User: How does a binder grip a surface where charged side chains lie right beside greasy ones? That is the problem on this largely helical site of an HMA domain-containing protein from a Gammaproteobacteria bacterium.

The target is: MNMVQVYISETLNANRLRDVKDMMLTIPHVHNVEFNDKLPHDMLVEFDANYNVPISIVKKLENEGIHLDIISA

The starting binder, a nanobody, is: QVQLVESGGGLVQAGGTLKLSCAASGSVSSIIEMAWYRQAPGKQRELVASIYRYGTTNYADSVKGRFTISKDNAENTLYLRMNSLKPEDTAVYYCKATAVRLRRTYDYWGQGTQVTVSS

Folding the sequences together gives this model.
């Protein structure tokens, strides 16, 4: 199990953030996504370490017009 | 289990309008995304439009400005309003629902409804 921090460049409202969480949950091998409404640029994504999920996160969000950076711990 | 039933397809002249409906039933509370796909003869199934639980929509470039996806959460019904229809919009249109339960993703498909646009 791996985790990454996703930094979203745009300032998204609460409904859009919830939909972005749902978008990431549809990515194969993503297990959990967490964010804090008071820190709306940061999401924590937990995924199966056997798969290159960060590439899929970037592709999914860029297709939605969302710019992001992936930050590994 | 989620069941999806499409309706509203038919034969229409180019420039015309149709409204498709997709009624969802069963375990609908875990649905996070609904979408319309279409498949023309000899082609692969392609995304037409999608809508997420909290209102974010996406459209294929070929339908932007002409088609509108919407949903009625009280009735668990997905809609696609298709304006300015073209012969190239002719296809079987499928409703898709994506659900997440216990960290697993489940996809459900309807049986499809035929849309035919004559020149």
């Amino acid at each position: 199990m791996n985790m990454v921090q996703v930094y979203i460049s745009e300032t998204l409202n609460a409904n859009r953030l919830r939909d972005v969480k749902d978008m990431m949950l549809t990515i194969p091998h993503v297990h959990n996504v967490e964010f804090n409404d008071k820190l709306p640029h940061d999401m924590l994504v937990e995924f199966d370490a056997n798969y290159n999920v960060p590439i899929s996160i970037v592709k999914k969000l860029e297709n939605e017009g969302i710019h992001l950076d992936i930050i590994s711990a | 289990q989620v069941q999806l039933v499409e309706s509203g397809g038919g034969l229409v002249q180019a420039g015309g309008t149709l409204k498709l409906s997709c009624a969802a039933s069963g375990s609908v509370s875990s649905i996070i995304e609904m979408a319309w796909y279409r498949q023309a003869p000899g082609k692969q199934r392609e995304l037409v439009a999608s809508i997420y639980r909290y209102g974010t929509t996406n459209y294929a470039d070929s339908v932007k400005g002409r088609f509108t996806i919407s949903k009625d959460n009280a009735e668990n019904t997905l809609y696609l309003r298709m304006n300015s229809l073209k012969p190239e919009d002719t296809a079987v249109y499928y409703c898709k629902a994506t659900a997440v339960r216990l960290r697993r993703t489940y996809d459900y498909w309807g049986q499809g409804t035929q849309v035919t646009v004559s020149s």

Model: It has to cover the nonpolar surface while offering partners to the polar groups it takes out of water. Every structure and binding effect discussed here is computed, not measured. Numbering runs sequentially along each chain, with no antibody scheme.

At the start, the binder's CDR2 loop lies across target Asp19, Asp22 and Met23. Ile32 of CDR1 meets target Asp22 and Thr26, and CDR3 reaches target Leu25 and His31. Each mutant is compared with the incumbent, the best design so far.

User: Label arginine 101 to serine as a gain, a loss or neutral for binding.

Model: Neutral, as predicted. Neither residue at this CDR3 position keeps hold of the target. Elsewhere, binder Arg103 trades contact with target His31 for a salt bridge to Glu46, and binder Thr56 stops resting against target Arg16. The starting design remains the incumbent.

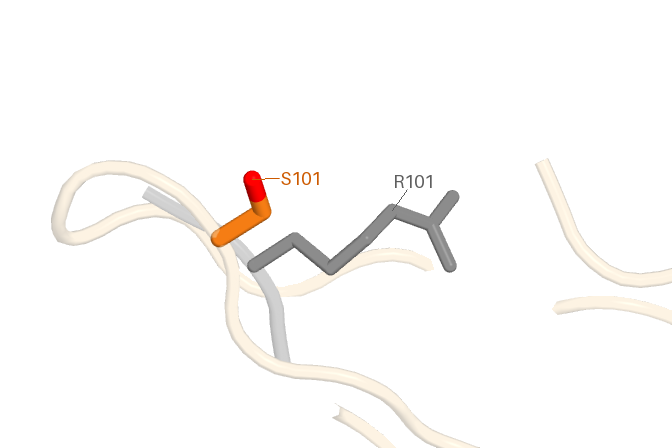
Arginine 101 to serine, with the old side chain gray and the new one orange; target residues, blue in other close-ups, are too distant to appear. Here and below, any dashes link polar atoms that lie close in one sampled model; the description keeps to bonds found in a majority of the models.

User: What happens to binding if we go with tyrosine 54 to tryptophan?

Model: Predicted binding gets much weaker. In CDR2, Tyr54 nestles against target Asn15, Arg18 and Asp19, and its backbone hydrogen-bonds to Asp19. The mutant cannot be placed reliably on the target, perhaps because the larger ring does not fit.

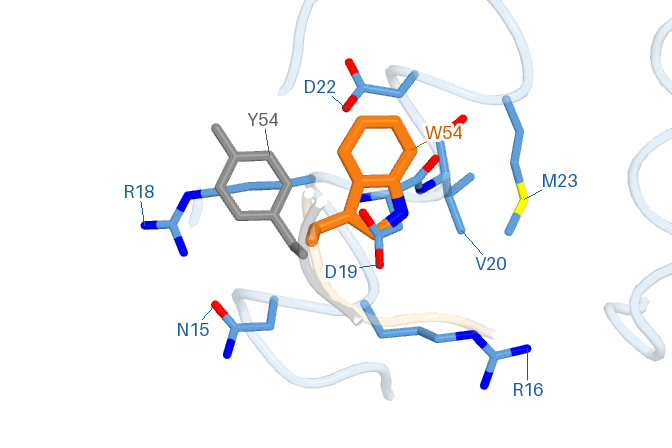
Tyrosine 54 to tryptophan, overlaid on the earlier pose near target Asn15, Arg18 and Asp19.

User: True or false: arginine 103 to tyrosine makes the nanobody a weaker binder.

Model: False; its predicted binding barely shifts. Either CDR3 side chain leans on target His31, so that contact seems not to need a charge. Binder Val100 picks up target Leu25, while binder Tyr52 loses its hydrogen bond to target Lys60. The edit is not kept.

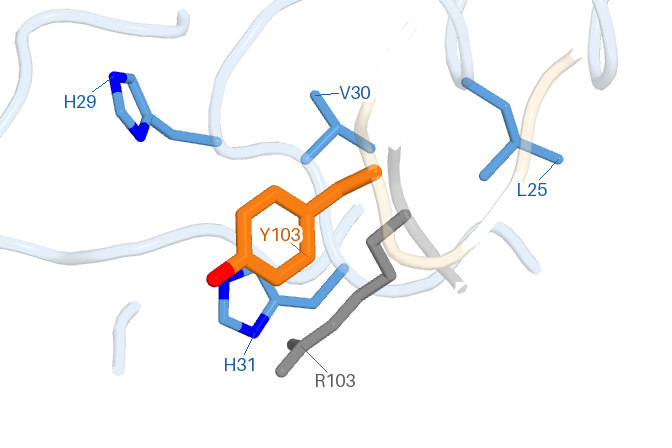
Arginine 103 to tyrosine near target Leu25 and His31, with the old binder overlaid on the new pose.

User: Does tyrosine 52 to glutamate do anything to binding at all?

Model: Yes, it is predicted to weaken it greatly. The CDR2 tyrosine covers target Asp19, Asp22 and Met23, and with glutamate no dependable binding arrangement emerges. Removing the ring and putting a negative charge near those aspartates could both contribute.

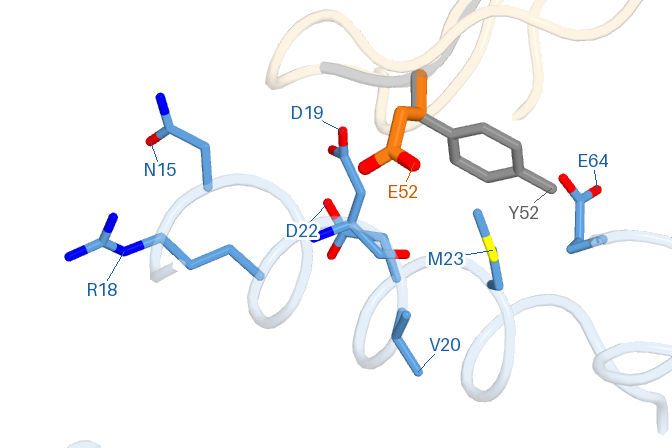
Tyrosine 52 to glutamate, superimposed on the earlier pose beside target Asp19, Asp22 and Met23.

User: Is glutamate 33 to leucine a gain, a loss or neutral?

Model: A predicted gain. Glu33 in CDR1 has no lasting target contact, while leucine just grazes target Thr26. Binder Arg103 gains a salt bridge to target Glu46, though binder Tyr52 loses its bond to target Lys60 and binder Thr56 its packing against target Arg16. Shedding a negative charge near an acidic surface may matter more than the faint new contact. This mutant becomes the incumbent.

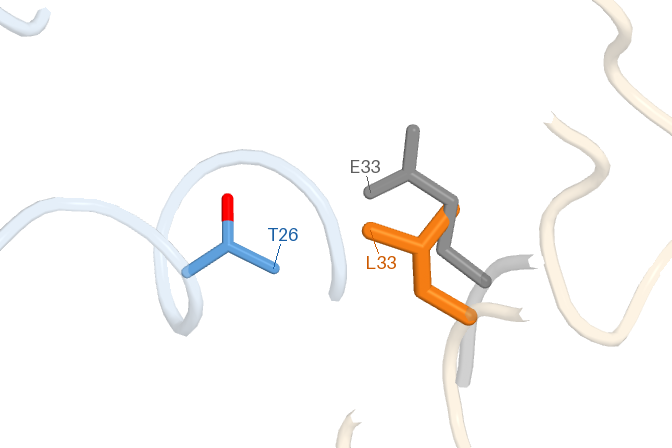
Glutamate 33 to leucine, beside target Thr26.

User: What happens with threonine 56 to arginine?

Model: Computed binding gets weaker. In the incumbent's CDR2, Thr56 hydrogen-bonds to target Arg16 and Asp19 and sits against Asp19 and Met23. Arginine keeps that packing and a backbone bond to Asp19, and reaches target Glu64 with a salt bridge and a hydrogen bond. These apparently do not repay the loss of the threonine hydroxyl's bonds.

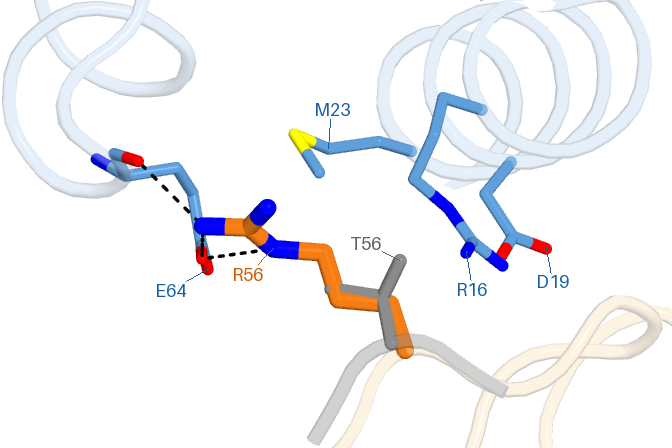
Threonine 56 to arginine, among target Arg16, Asp19, Met23 and Glu64.

User: True or false: threonine 98 to serine weakens binding.

Model: False, predicted binding becomes stronger. Neither CDR3 residue steadily touches the target, but binder Ile32 picks up contact with target Thr26 again, and the backbone of binder Arg103 gains a hydrogen bond to target His31. Any benefit is presumably indirect, through how the loops settle. Ser98 joins Leu33 in the incumbent.

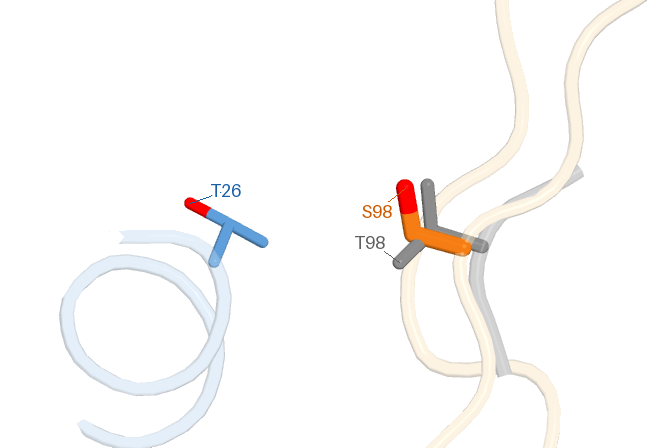
Threonine 98 to serine, with target Thr26.

User: Does threonine 56 to leucine affect binding at all?

Model: Yes, it sharply weakens it in the prediction. Leucine retains the backbone bond and packing with target Asp19, but loses the side-chain hydrogen bonds to Arg16 and Asp19 and the contact with Met23. Together with the arginine mutant, this suggests that a small hydroxyl-bearing residue suits the spot.

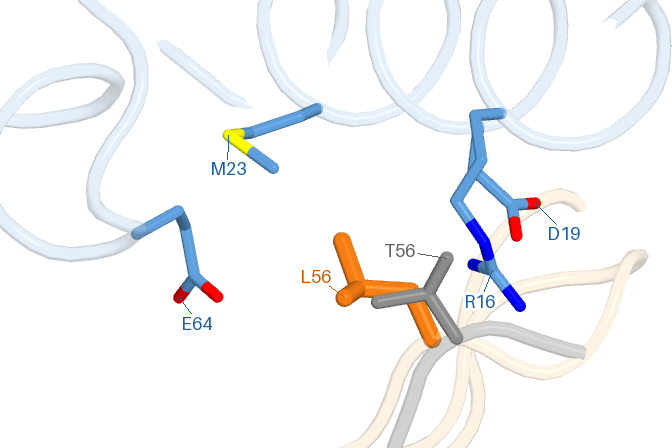
Threonine 56 to leucine, among target Arg16, Asp19 and Met23.

User: How would you label asparagine 58 to leucine: gain, loss or neutral?

Model: A large predicted loss. Asn58 in CDR2 hydrogen-bonds to target Glu64, whereas leucine can only lie against it, probably leaving the carboxylate short of a polar partner. Binder Ile32 also loses target Thr26, and binder Arg103 its backbone bond to target His31.

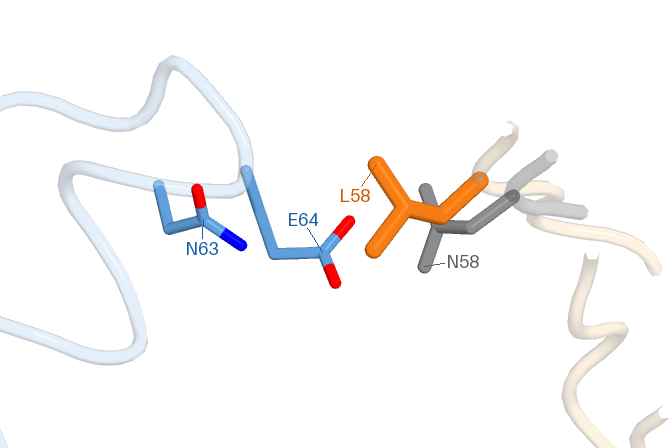
Asparagine 58 to leucine, near target Asn63 and Glu64.

User: What happens if we go with tyrosine 52 to glutamate in the present incumbent?

Model: Modelled binding again gets far weaker. The ring's contacts with target Asp19, Asp22 and Met23 give way to an uncertain placement of the whole binder. Leu33 and Ser98 evidently cannot compensate.

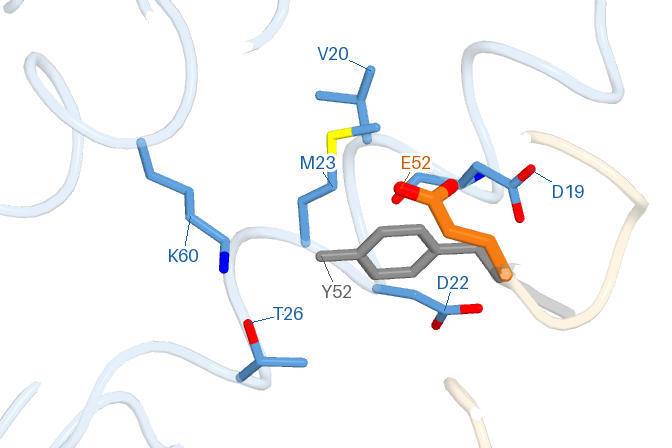
Tyrosine 52 to glutamate, overlaid on the incumbent's pose near target Asp19, Asp22, Met23 and Lys60.

User: True or false: leucine 33 to isoleucine makes a weaker binder.

Model: True, it is predicted to be much weaker. Leu33 by now rests against target Thr26, which isoleucine only brushes. Binder Tyr52 loses target Asp22, and binder Thr56 loses target Met23 and trades its hydrogen bond to Arg16 for simple packing, although binder Arg103 gains contact with target His31. Branching closer to the backbone may unsettle neighboring CDR2.

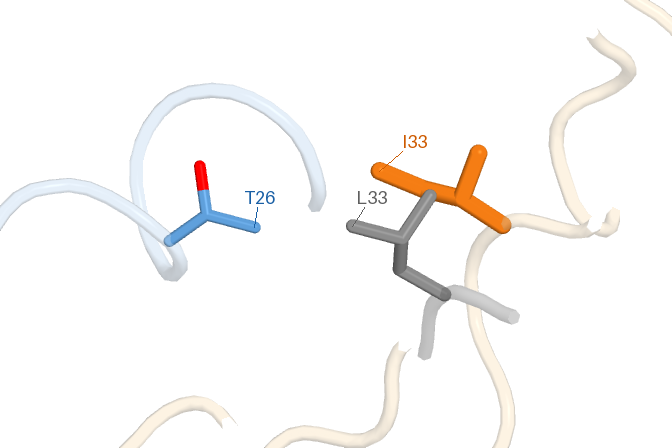
Leucine 33 to isoleucine, beside target Thr26.

User: Does tyrosine 54 to proline do anything to binding?

Model: Yes, predicted binding falls steeply, and no trustworthy pose remains. Proline removes the aromatic ring that meets target Asn15, Arg18 and Asp19. It also restricts the backbone and lacks an amide hydrogen, which could disrupt the loop's bonding to Asp19.

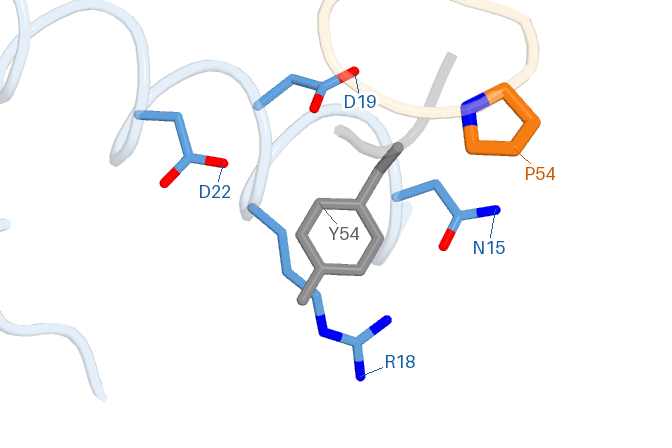
Tyrosine 54 to proline, set onto the earlier pose by target Asn15, Arg18 and Asp19.

User: Gain, loss or neutral for valine 100 to histidine?

Model: A computed gain. Histidine preserves this CDR3 position's contact with target Leu25 and adds a hydrogen bond to the backbone of target His31, which valine's side chain cannot make. Binder Arg103 also settles against His31. A ring that both packs and bonds seems to suit this edge of the site, and His100 enters the incumbent.

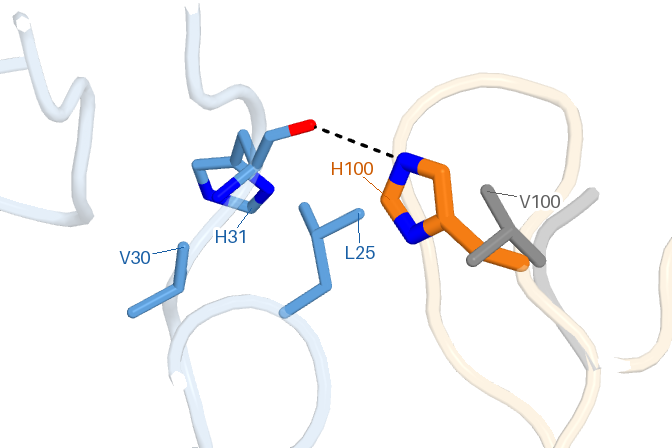
Valine 100 to histidine, near target Leu25, Val30 and His31.

User: What happens if we take serine 98 back to threonine?

Model: Nothing really; predicted binding is roughly unchanged. Serine makes no persistent contact, and threonine merely skims target Thr26. Serine's earlier advantage may therefore depend on its surroundings, but it stays in the incumbent.

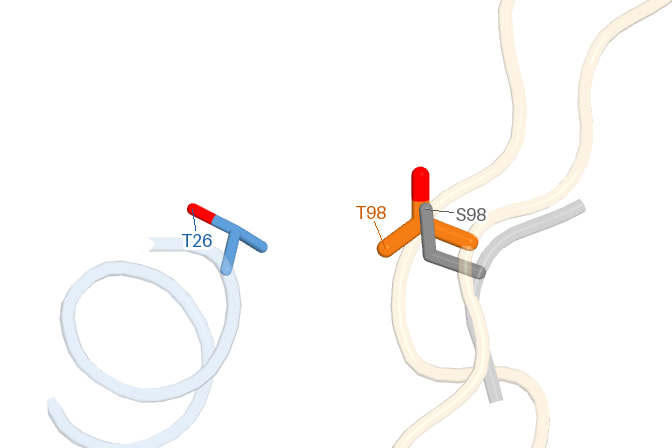
Serine 98 to threonine, with target Thr26.

User: True or false: asparagine 58 to phenylalanine weakens binding.

Model: True, it is expected to become weaker. The hydrogen bond to target Glu64 goes, leaving only glancing contact with Asn63 and Glu64. As with leucine, a nonpolar group appears to be a poor substitute for the amide.

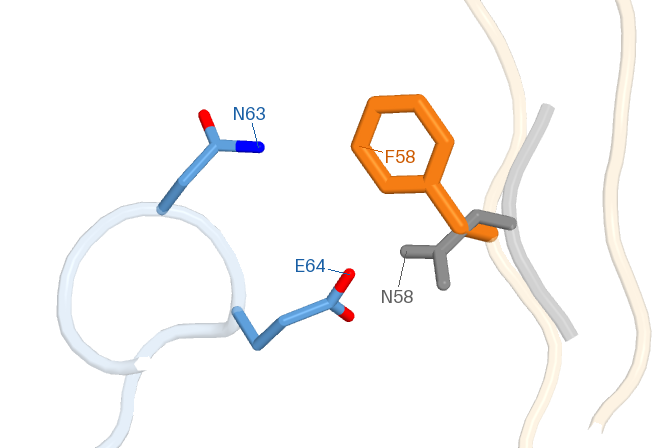
Asparagine 58 to phenylalanine, near target Asn63 and Glu64.

User: Does leucine 102 to aspartate change binding at all?

Model: Not really, it is predicted to be neutral. Neither CDR3 side chain engages the target consistently, which probably explains why such different chemistry is tolerated. The incumbent keeps leucine.

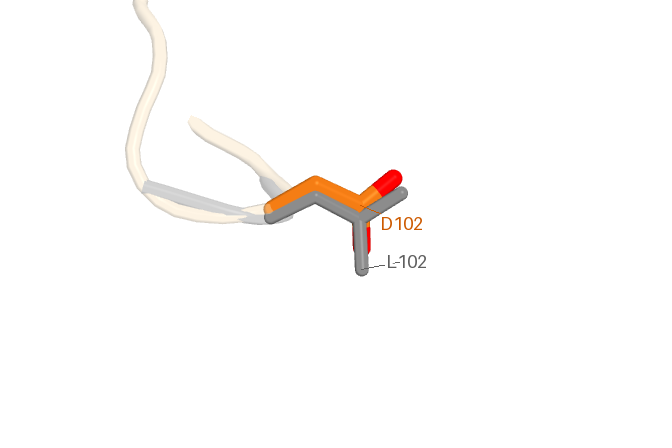
Leucine 102 to aspartate, with no target residue near enough to draw.

User: Label tyrosine 52 to isoleucine as a gain, a loss or neutral.

Model: A large loss, by prediction. Isoleucine still touches target Asp19, Asp22 and Met23. Binder Thr56 loses target Met23, while binder Arg53 gains packing against target Asp22. These modest shifts do not explain the size of the drop, but it suggests that glutamate's charge is not the only problem here, and that the tyrosine itself matters.

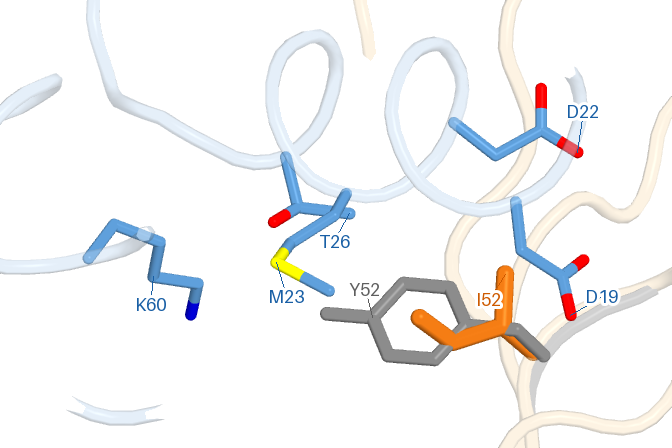
Tyrosine 52 to isoleucine, beside target Asp19, Asp22 and Met23.

User: What happens to binding with arginine 53 to tyrosine?

Model: It is predicted to get far weaker. Arg53 in CDR2 forms a salt bridge with target Asp22, whereas the uncharged tyrosine only just reaches target Asp19. Losing the charge pair is the likely cause.

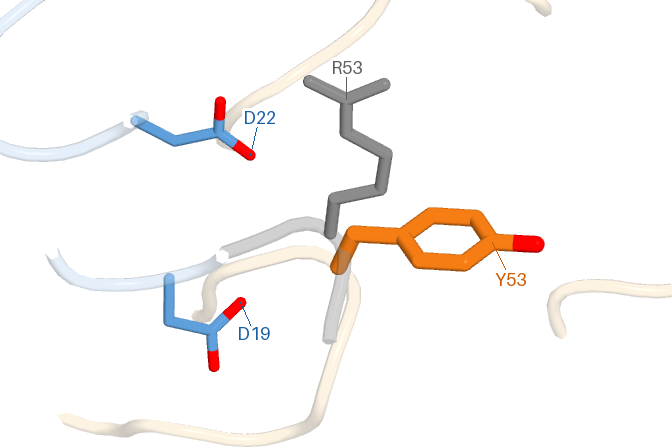
Arginine 53 to tyrosine, near target Asp19 and Asp22.

User: Which design is best overall?

Model: The one carrying glutamate 33 to leucine, threonine 98 to serine and valine 100 to histidine. Its predicted binding is far better than the starting design's, and its interface is modelled with confidence.

Its sequence is: QVQLVESGGGLVQAGGTLKLSCAASGSVSSIILMAWYRQAPGKQRELVASIYRYGTTNYADSVKGRFTISKDNAENTLYLRMNSLKPEDTAVYYCKASAHRLRRTYDYWGQGTQVTVSS

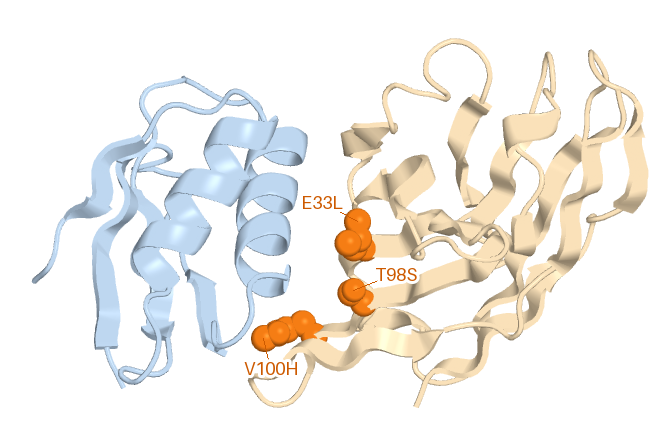
The whole final complex, with the target pale blue, the binder pale orange and the side chains that differ from the start as orange spheres.

User: So what does this target want from a binder?

Model: The predictions favor keeping CDR2 matched to the helix bearing target Asp19 and Asp22. That means tyrosines at binder positions 52 and 54, a positive Arg53 facing Asp22, and a small hydroxyl at 56 for target Arg16 and Asp19. The loop's backbone from 54 to 56 also bonds to Asp19, and the amide of binder Asn58 partners target Glu64.

The predicted gains lie around that core. Leucine is favored at binder position 33, where it joins Ile32 against target Thr26, and histidine at 100, where it meets target Leu25 and the backbone of His31. Binder Arg103 and Thr105 add contacts along that edge. Serine at 98 helps in only one setting, while positions 101 to 103 tolerate the edits tried.

The predictions argue against glutamate or isoleucine at 52, tyrosine at 53, tryptophan or proline at 54, longer side chains lacking the hydroxyl at 56, and nonpolar ones at 58. At 33 they disfavor even leucine's isomer, isoleucine, so shape appears to count as well as greasiness.